The target is bacterial PhnL, a subunit of alpha-D-ribose 1-methylphosphonate 5-triphosphate synthase.

Target sequence: MTHESDSADLPTLRVRGVRKHFTLHLRDGRDLPVLHGVDLDAAAGECVALVGASGQGKSTLIKCLYGNYGVDSGSILLRTDGGEIDMARATPQQIIGLRERAIAYVSQFLRAVPRVPAIDVVAERLLQAHPVTADLGQTDAWQAAQEAAREEVAALFERLNLPRALWQLPPATFSGGEQQRVNIARGFILPSDLLLLDEPTASLDAANRRVVIQLIHEAKTRGATVIGIFHDEEVRDAVATRCVTLPAASAELETTR

Starting minibinder: MRLFSVSDLILDYVNWYAQPKNESGDVKKLADRRYEVEVKGDTYYVIAREYYDDVEVLDVKKA

All structures and outcomes here are computed, not measured: each effect comes from comparing predicted interfaces.

Step 1 makes Y13L and W16F in the binder's first helix. Y13 rests on target N68, while W16 lies against target G70 and A88 and hydrogen-bonds to the A88 backbone. The modelled interface deteriorates sharply. No reliable pose emerges. Both side chains shrink and phenylalanine lacks tryptophan's NH donor, so lost packing or hydrogen bonding could be responsible.

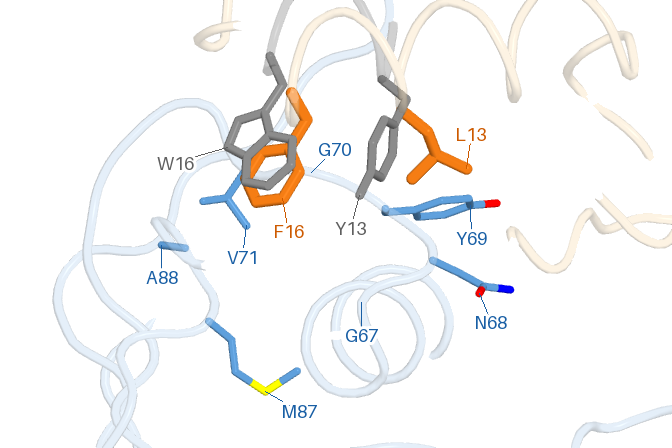
Y13L and W16F near target N68, G70 and A88, with old side chains gray, new ones orange and target residues blue. Throughout, dashed lines are the polar contacts of just the one model drawn; the text goes by what most predictions agree on, which may be fewer bonds.

Step 2 pairs Y13S with D54M. Y13 touches target N68; D54, on strand 4, hydrogen-bonds to that residue and forms salt bridges with target K63 and R111. Predicted affinity is far lower, and the binder's placement becomes uncertain. Removing an acid between two basic residues may be costly, but the aromatic ring at 13 disappears too.

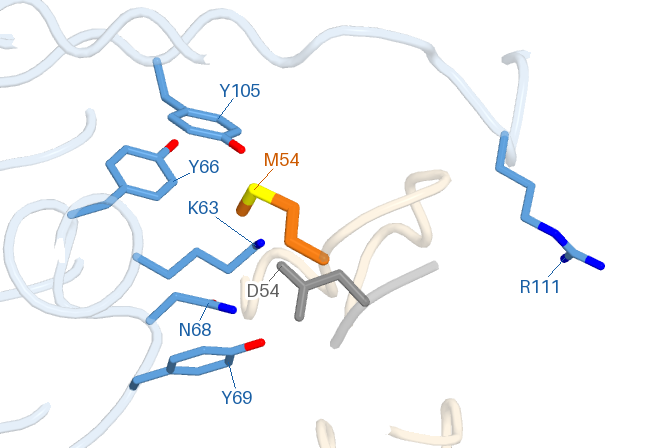
D54M among target K63, N68 and R111.

Step 3 tries Y52E, at a loop residue with no consistent target contact. The modelled interaction is essentially unchanged, and the starting design remains the current lead. The glutamate finds no regular partner either, which probably explains the indifference.

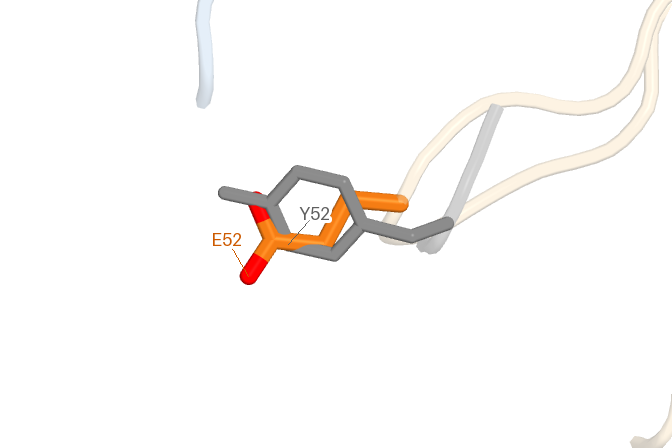
Y52E, with no target residue close enough to draw.

Step 4 makes E56V on strand 4, where the glutamate hydrogen-bonds to target Y66 and forms a salt bridge with target R99. The modelled interaction gets weaker. Valine only grazes target N68, R99 and R111, while binder Y52 picks up target F109. That extra packing apparently cannot replace the polar bonds of a long, charged side chain.

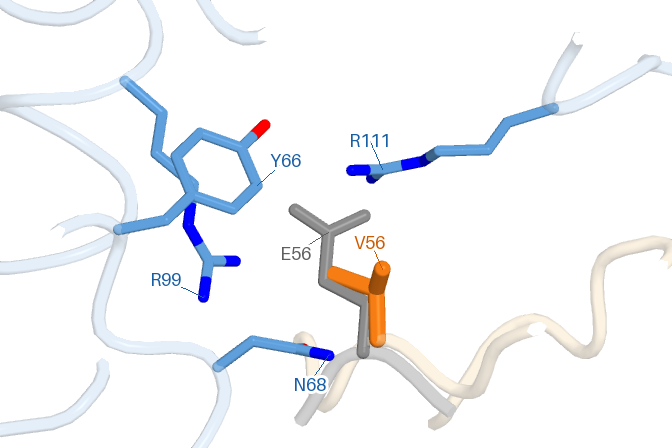
E56V beside target Y66, R99 and R111.

Step 5 combines D12M, Y17F and S24A. D12 pairs with target K20 and touches target F22, Y17 sits on target P92, and S24 brushes target H25. By the model, this variant is much less likely to bind. It has no dependable pose; the missing charge at 12 is a plausible cause, though the mutations cannot be separated.

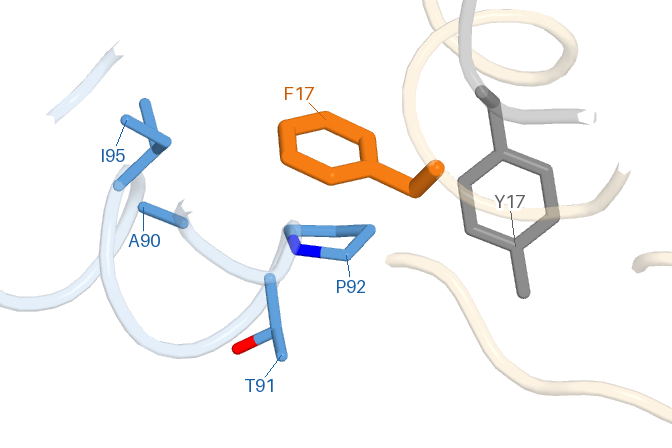
Y17F near target P92 and I95.

Step 6 introduces N22R in a loop where the asparagine lies against target H21 and hydrogen-bonds to it. Predicted affinity is lower. The model cannot place this variant with confidence, perhaps because a long, positive side chain substitutes poorly for a compact amide.

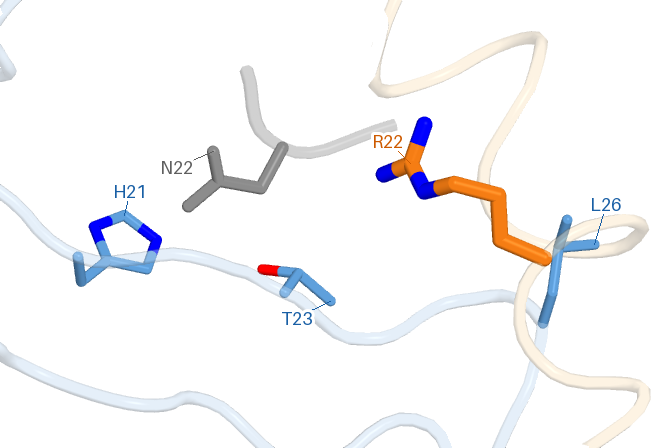
N22R, overlaid on the earlier design's pose, near target H21, T23 and L26.

Step 7 makes D8N and Y51D. D8, in the first helix, only skims the target stretch from T23 to L26, and Y51, on strand 3, leans on target R111. The modelled interface deteriorates. Without a trustworthy pose, losing the charge at 8 and losing the ring at 51 both remain possible explanations.

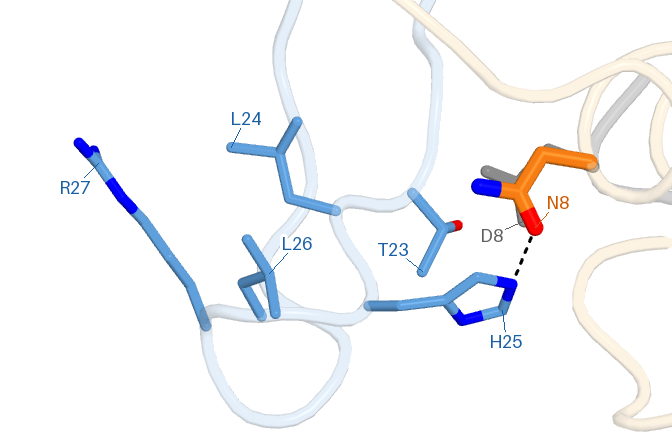
D8N alongside target residues T23 to R27.

Step 8 tries D8E, at the same aspartate that skims target T23 to L26. The modelled interface improves, and this variant becomes the current lead. E8 lies against target L26 and R27 and forms a salt bridge with the arginine, while binder S24 settles onto target H25. One extra methylene seems to bring the same charge within reach of a partner.

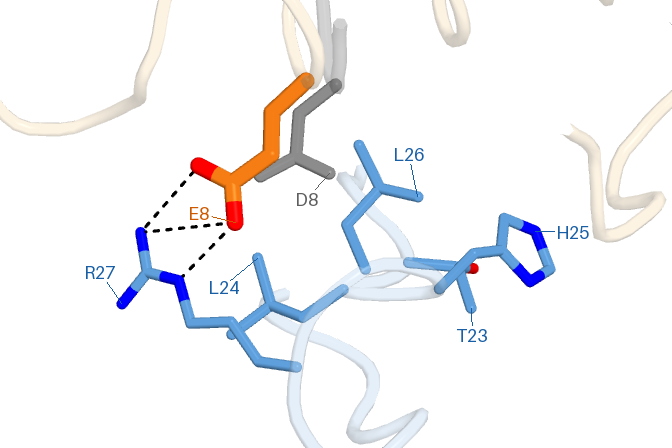
D8E beside target H25, L26 and R27.

Step 9 adds S24T, D54L and D59H to the current lead. S24 touches target H25, D54 touches target K63 and hydrogen-bonds to target N68, and D59 has no regular partner. The modelled interaction gets much weaker, leaving no clear pose. As in step 2, a hydrophobic residue at 54 may suit its polar surroundings badly, although neither step tests this alone.

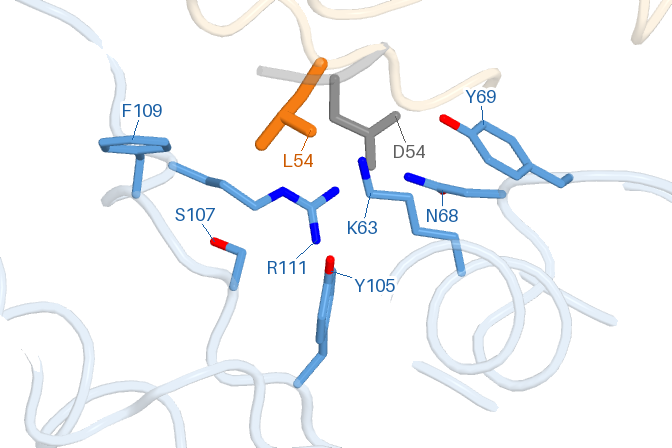
D54L, overlaid on the earlier design's pose, among target K63, N68 and R111.

Step 10 makes G25F, at a loop glycine in faint contact with target L26. Predicted affinity is much lower. The new ring meets target H25, but binder S24 loses its contact there, and binder N22 loses its hydrogen bonds to target H21 and T23. The bulky replacement probably rearranges a loop that relies on glycine's small size or flexibility.

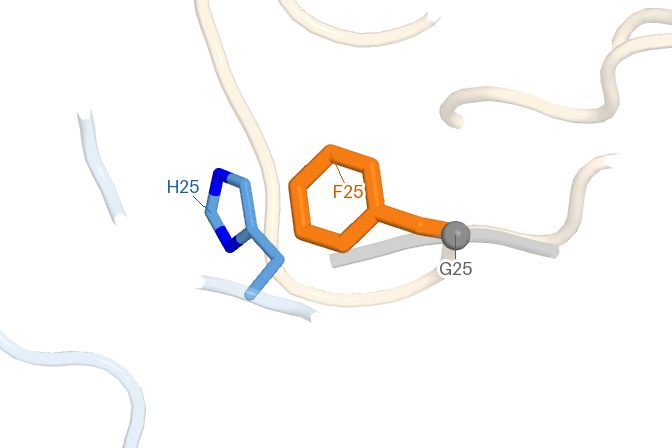
G25F next to target H25.

Step 11 tries N22R again, now with E8 present and N22 hydrogen-bonding to both target H21 and T23. The variant is far less likely to bind, by the model. Again no reliable placement results, consistent with arginine being too long or wrongly charged for these close polar contacts.

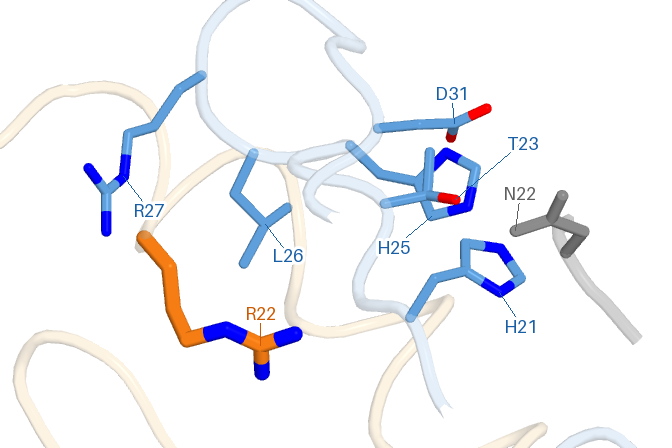
N22R, overlaid on the earlier design's pose, near target H21, T23, H25 and R27.

Step 12 makes D12W, replacing the helix aspartate that forms a salt bridge with target K20 and touches target F22. The modelled interface deteriorates severely, and the pose is uncertain. This single mutation shows that position 12 is sensitive, though lost charge and added bulk could both contribute.

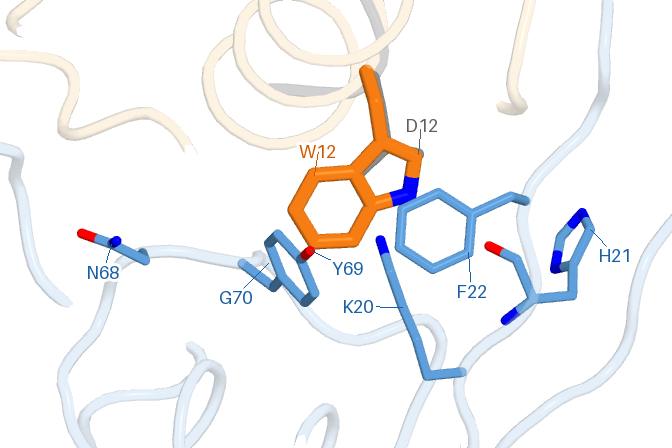
D12W, overlaid on the earlier design's pose, near target K20, F22 and Y69.

Step 13 pairs S24P with Y52E. Both are loop positions, with S24 against target H25 and Y52 now against target F109. Predicted affinity is higher, and both mutations join D8E in the current lead. P24 only brushes target H25 and E52 still meets target F109, so the contacts do not explain the gain. Proline may stiffen its loop, and glutamate may suit the basic target surface nearby. Y52E was neutral in step 3, but in a different background, so neither mutation can take sole credit.

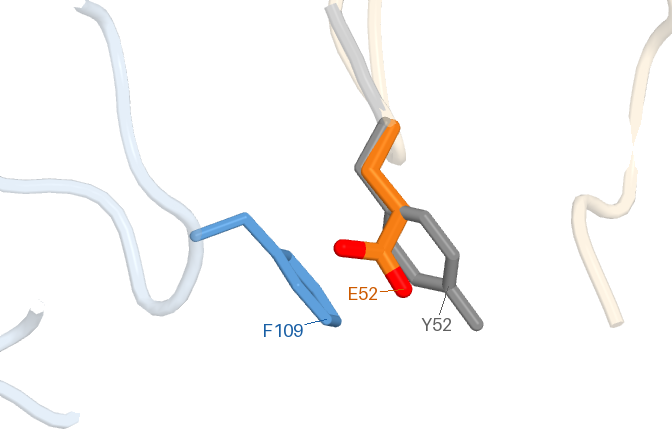
Y52E beside target F109.

Step 14 makes L3Y and V55S. L3 touches target Q56 and hydrogen-bonds through its backbone to target R27; the V55 backbone bonds to target N68. The modelled interaction gets far weaker. Y3 merely grazes target R27, while S55 keeps its backbone bond and binder V57 adds another to target N68. Binder F4, E52 and D53 lose contacts with target L32, F109 and K63, respectively. These scattered losses suggest a shifted fit, whether from bulk at 3 or from losing a strand-favoring valine.

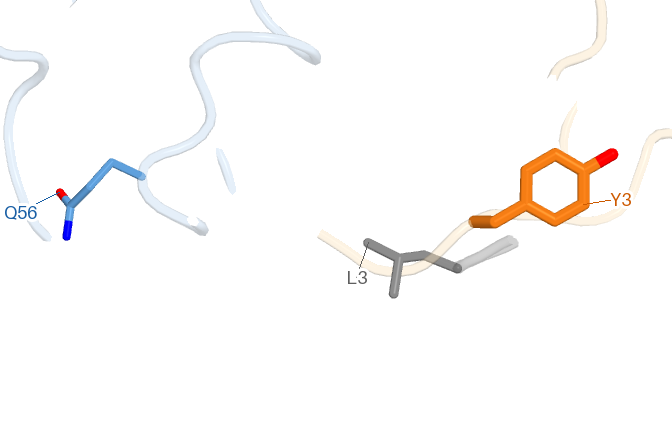
L3Y near target Q56.

Step 15 combines E8D and L9F in the first helix. E8 engages target L26 and R27, and L9 rests on target Y69. By the model, binding is much less likely. D8 touches target H25 with no salt bridge, and F9 reaches target F22 as well as Y69. Binder L3, L11 and N22 lose contacts with target Q56, L26 and H25, respectively. Shortening the acid reverses step 8 and probably hurts; the larger ring may also nudge the helix.

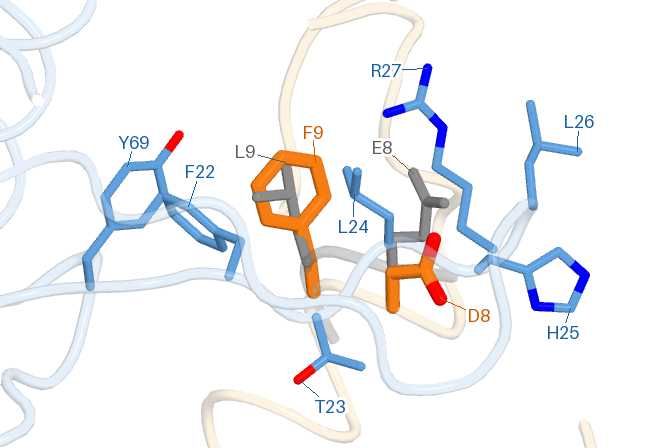
E8D and L9F near target F22, H25, R27 and Y69.

Step 16 makes W16F and P24S. W16 covers target G70 and A88 and hydrogen-bonds to the A88 backbone, while P24 lightly touches target H25. Predicted affinity is far lower. F16 keeps the packing without the hydrogen bond, and S24 remains in faint contact. Binder E8 and L11 lose packing against target R27 and L26, and binder N22 loses its bond to target H25. The missing indole NH is a reasonable suspect, but so is the loss of proline.

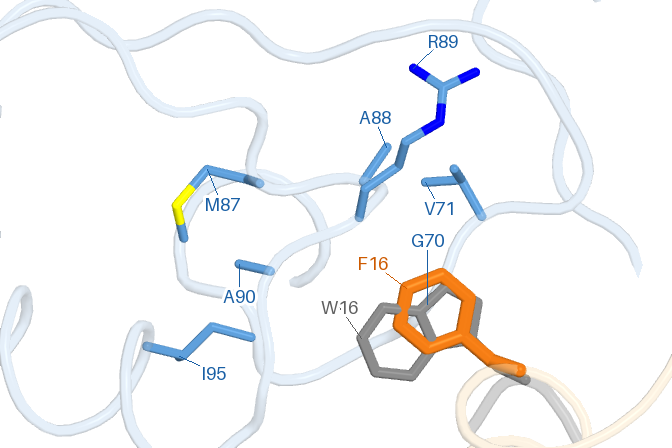
W16F beside target G70, M87 and A88.

Step 17 brings together F4Y, N22S and V60I. F4 nestles against target F22, L24 and L32; N22 hydrogen-bonds to target H21, T23 and H25; V60 touches target P92. The modelled interaction gets stronger, and all three mutations enter the current lead. Y4 stays on target F22 and L24 and gains a hydrogen bond to target Q56. S22 bonds only to target H25, and I60 has no lasting contact. The tyrosine hydroxyl may supply the gain at the polar edge of a hydrophobic patch, but no variant isolates it.

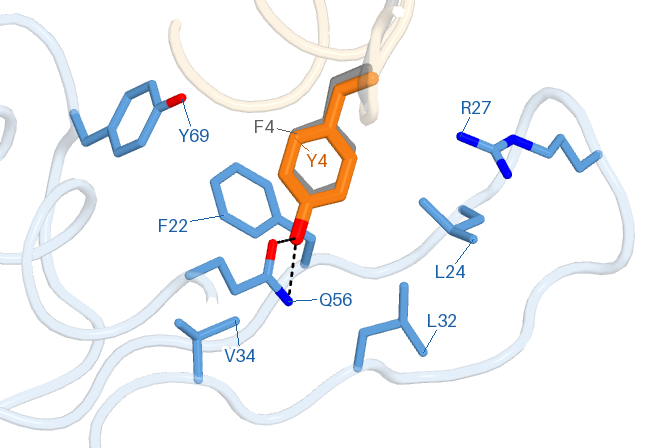
F4Y among target F22, L24, L32 and Q56.

The best design overall comes from step 17 and carries F4Y, D8E, N22S, S24P, Y52E and V60I. Its modelled interface is confidently placed, and its predicted affinity is far higher than that of the starting design.

Final sequence: MRLYSVSELILDYVNWYAQPKSEPGDVKKLADRRYEVEVKGDTYYVIAREYEDDVEVLDIKKA

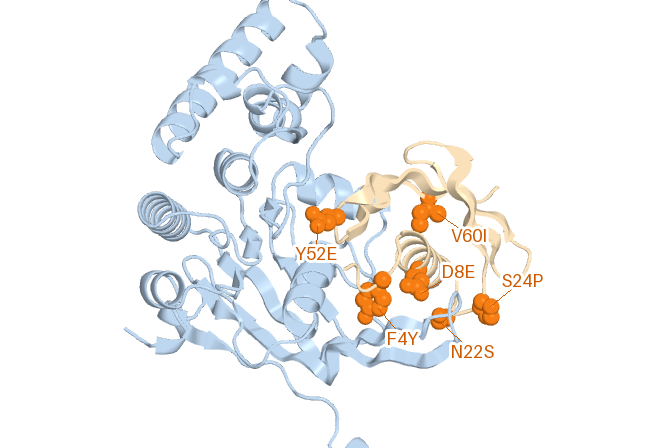
The whole final complex, with the target pale blue, the binder pale orange and side chains that differ from the start as orange spheres.

Against PhnL, the predictions favor acidic side chains that reach the target's basic residues: binder E8 to target R27, D12 to K20, D54 to K63 and R111, and E56 to R99 and R111. Single mutations support the choices at 8, 12 and 56, while the case for 54 rests on combined changes. Length counts as well as charge, with glutamate preferred over aspartate at 8.

Around these charges, the favored design keeps aromatic and aliphatic packing: binder L3 on target Q56, Y4 on F22 and L24, L9 on F22 and Y69, Y13 on N68, Y17 on P92, W16 on G70, and Y51 on R111. Binder Y4 and W16 also supply hydrogen bonds, though none of these packing positions is tested alone. In the loop facing target H25, the predictions favor compact residues: serine or asparagine at 22, glycine at 25, and proline at 24, which arrives together with E52. They argue against arginine at 22, large rings at 12 or 25, and hydrophobic replacements for the acids that meet the target's lysines and arginines.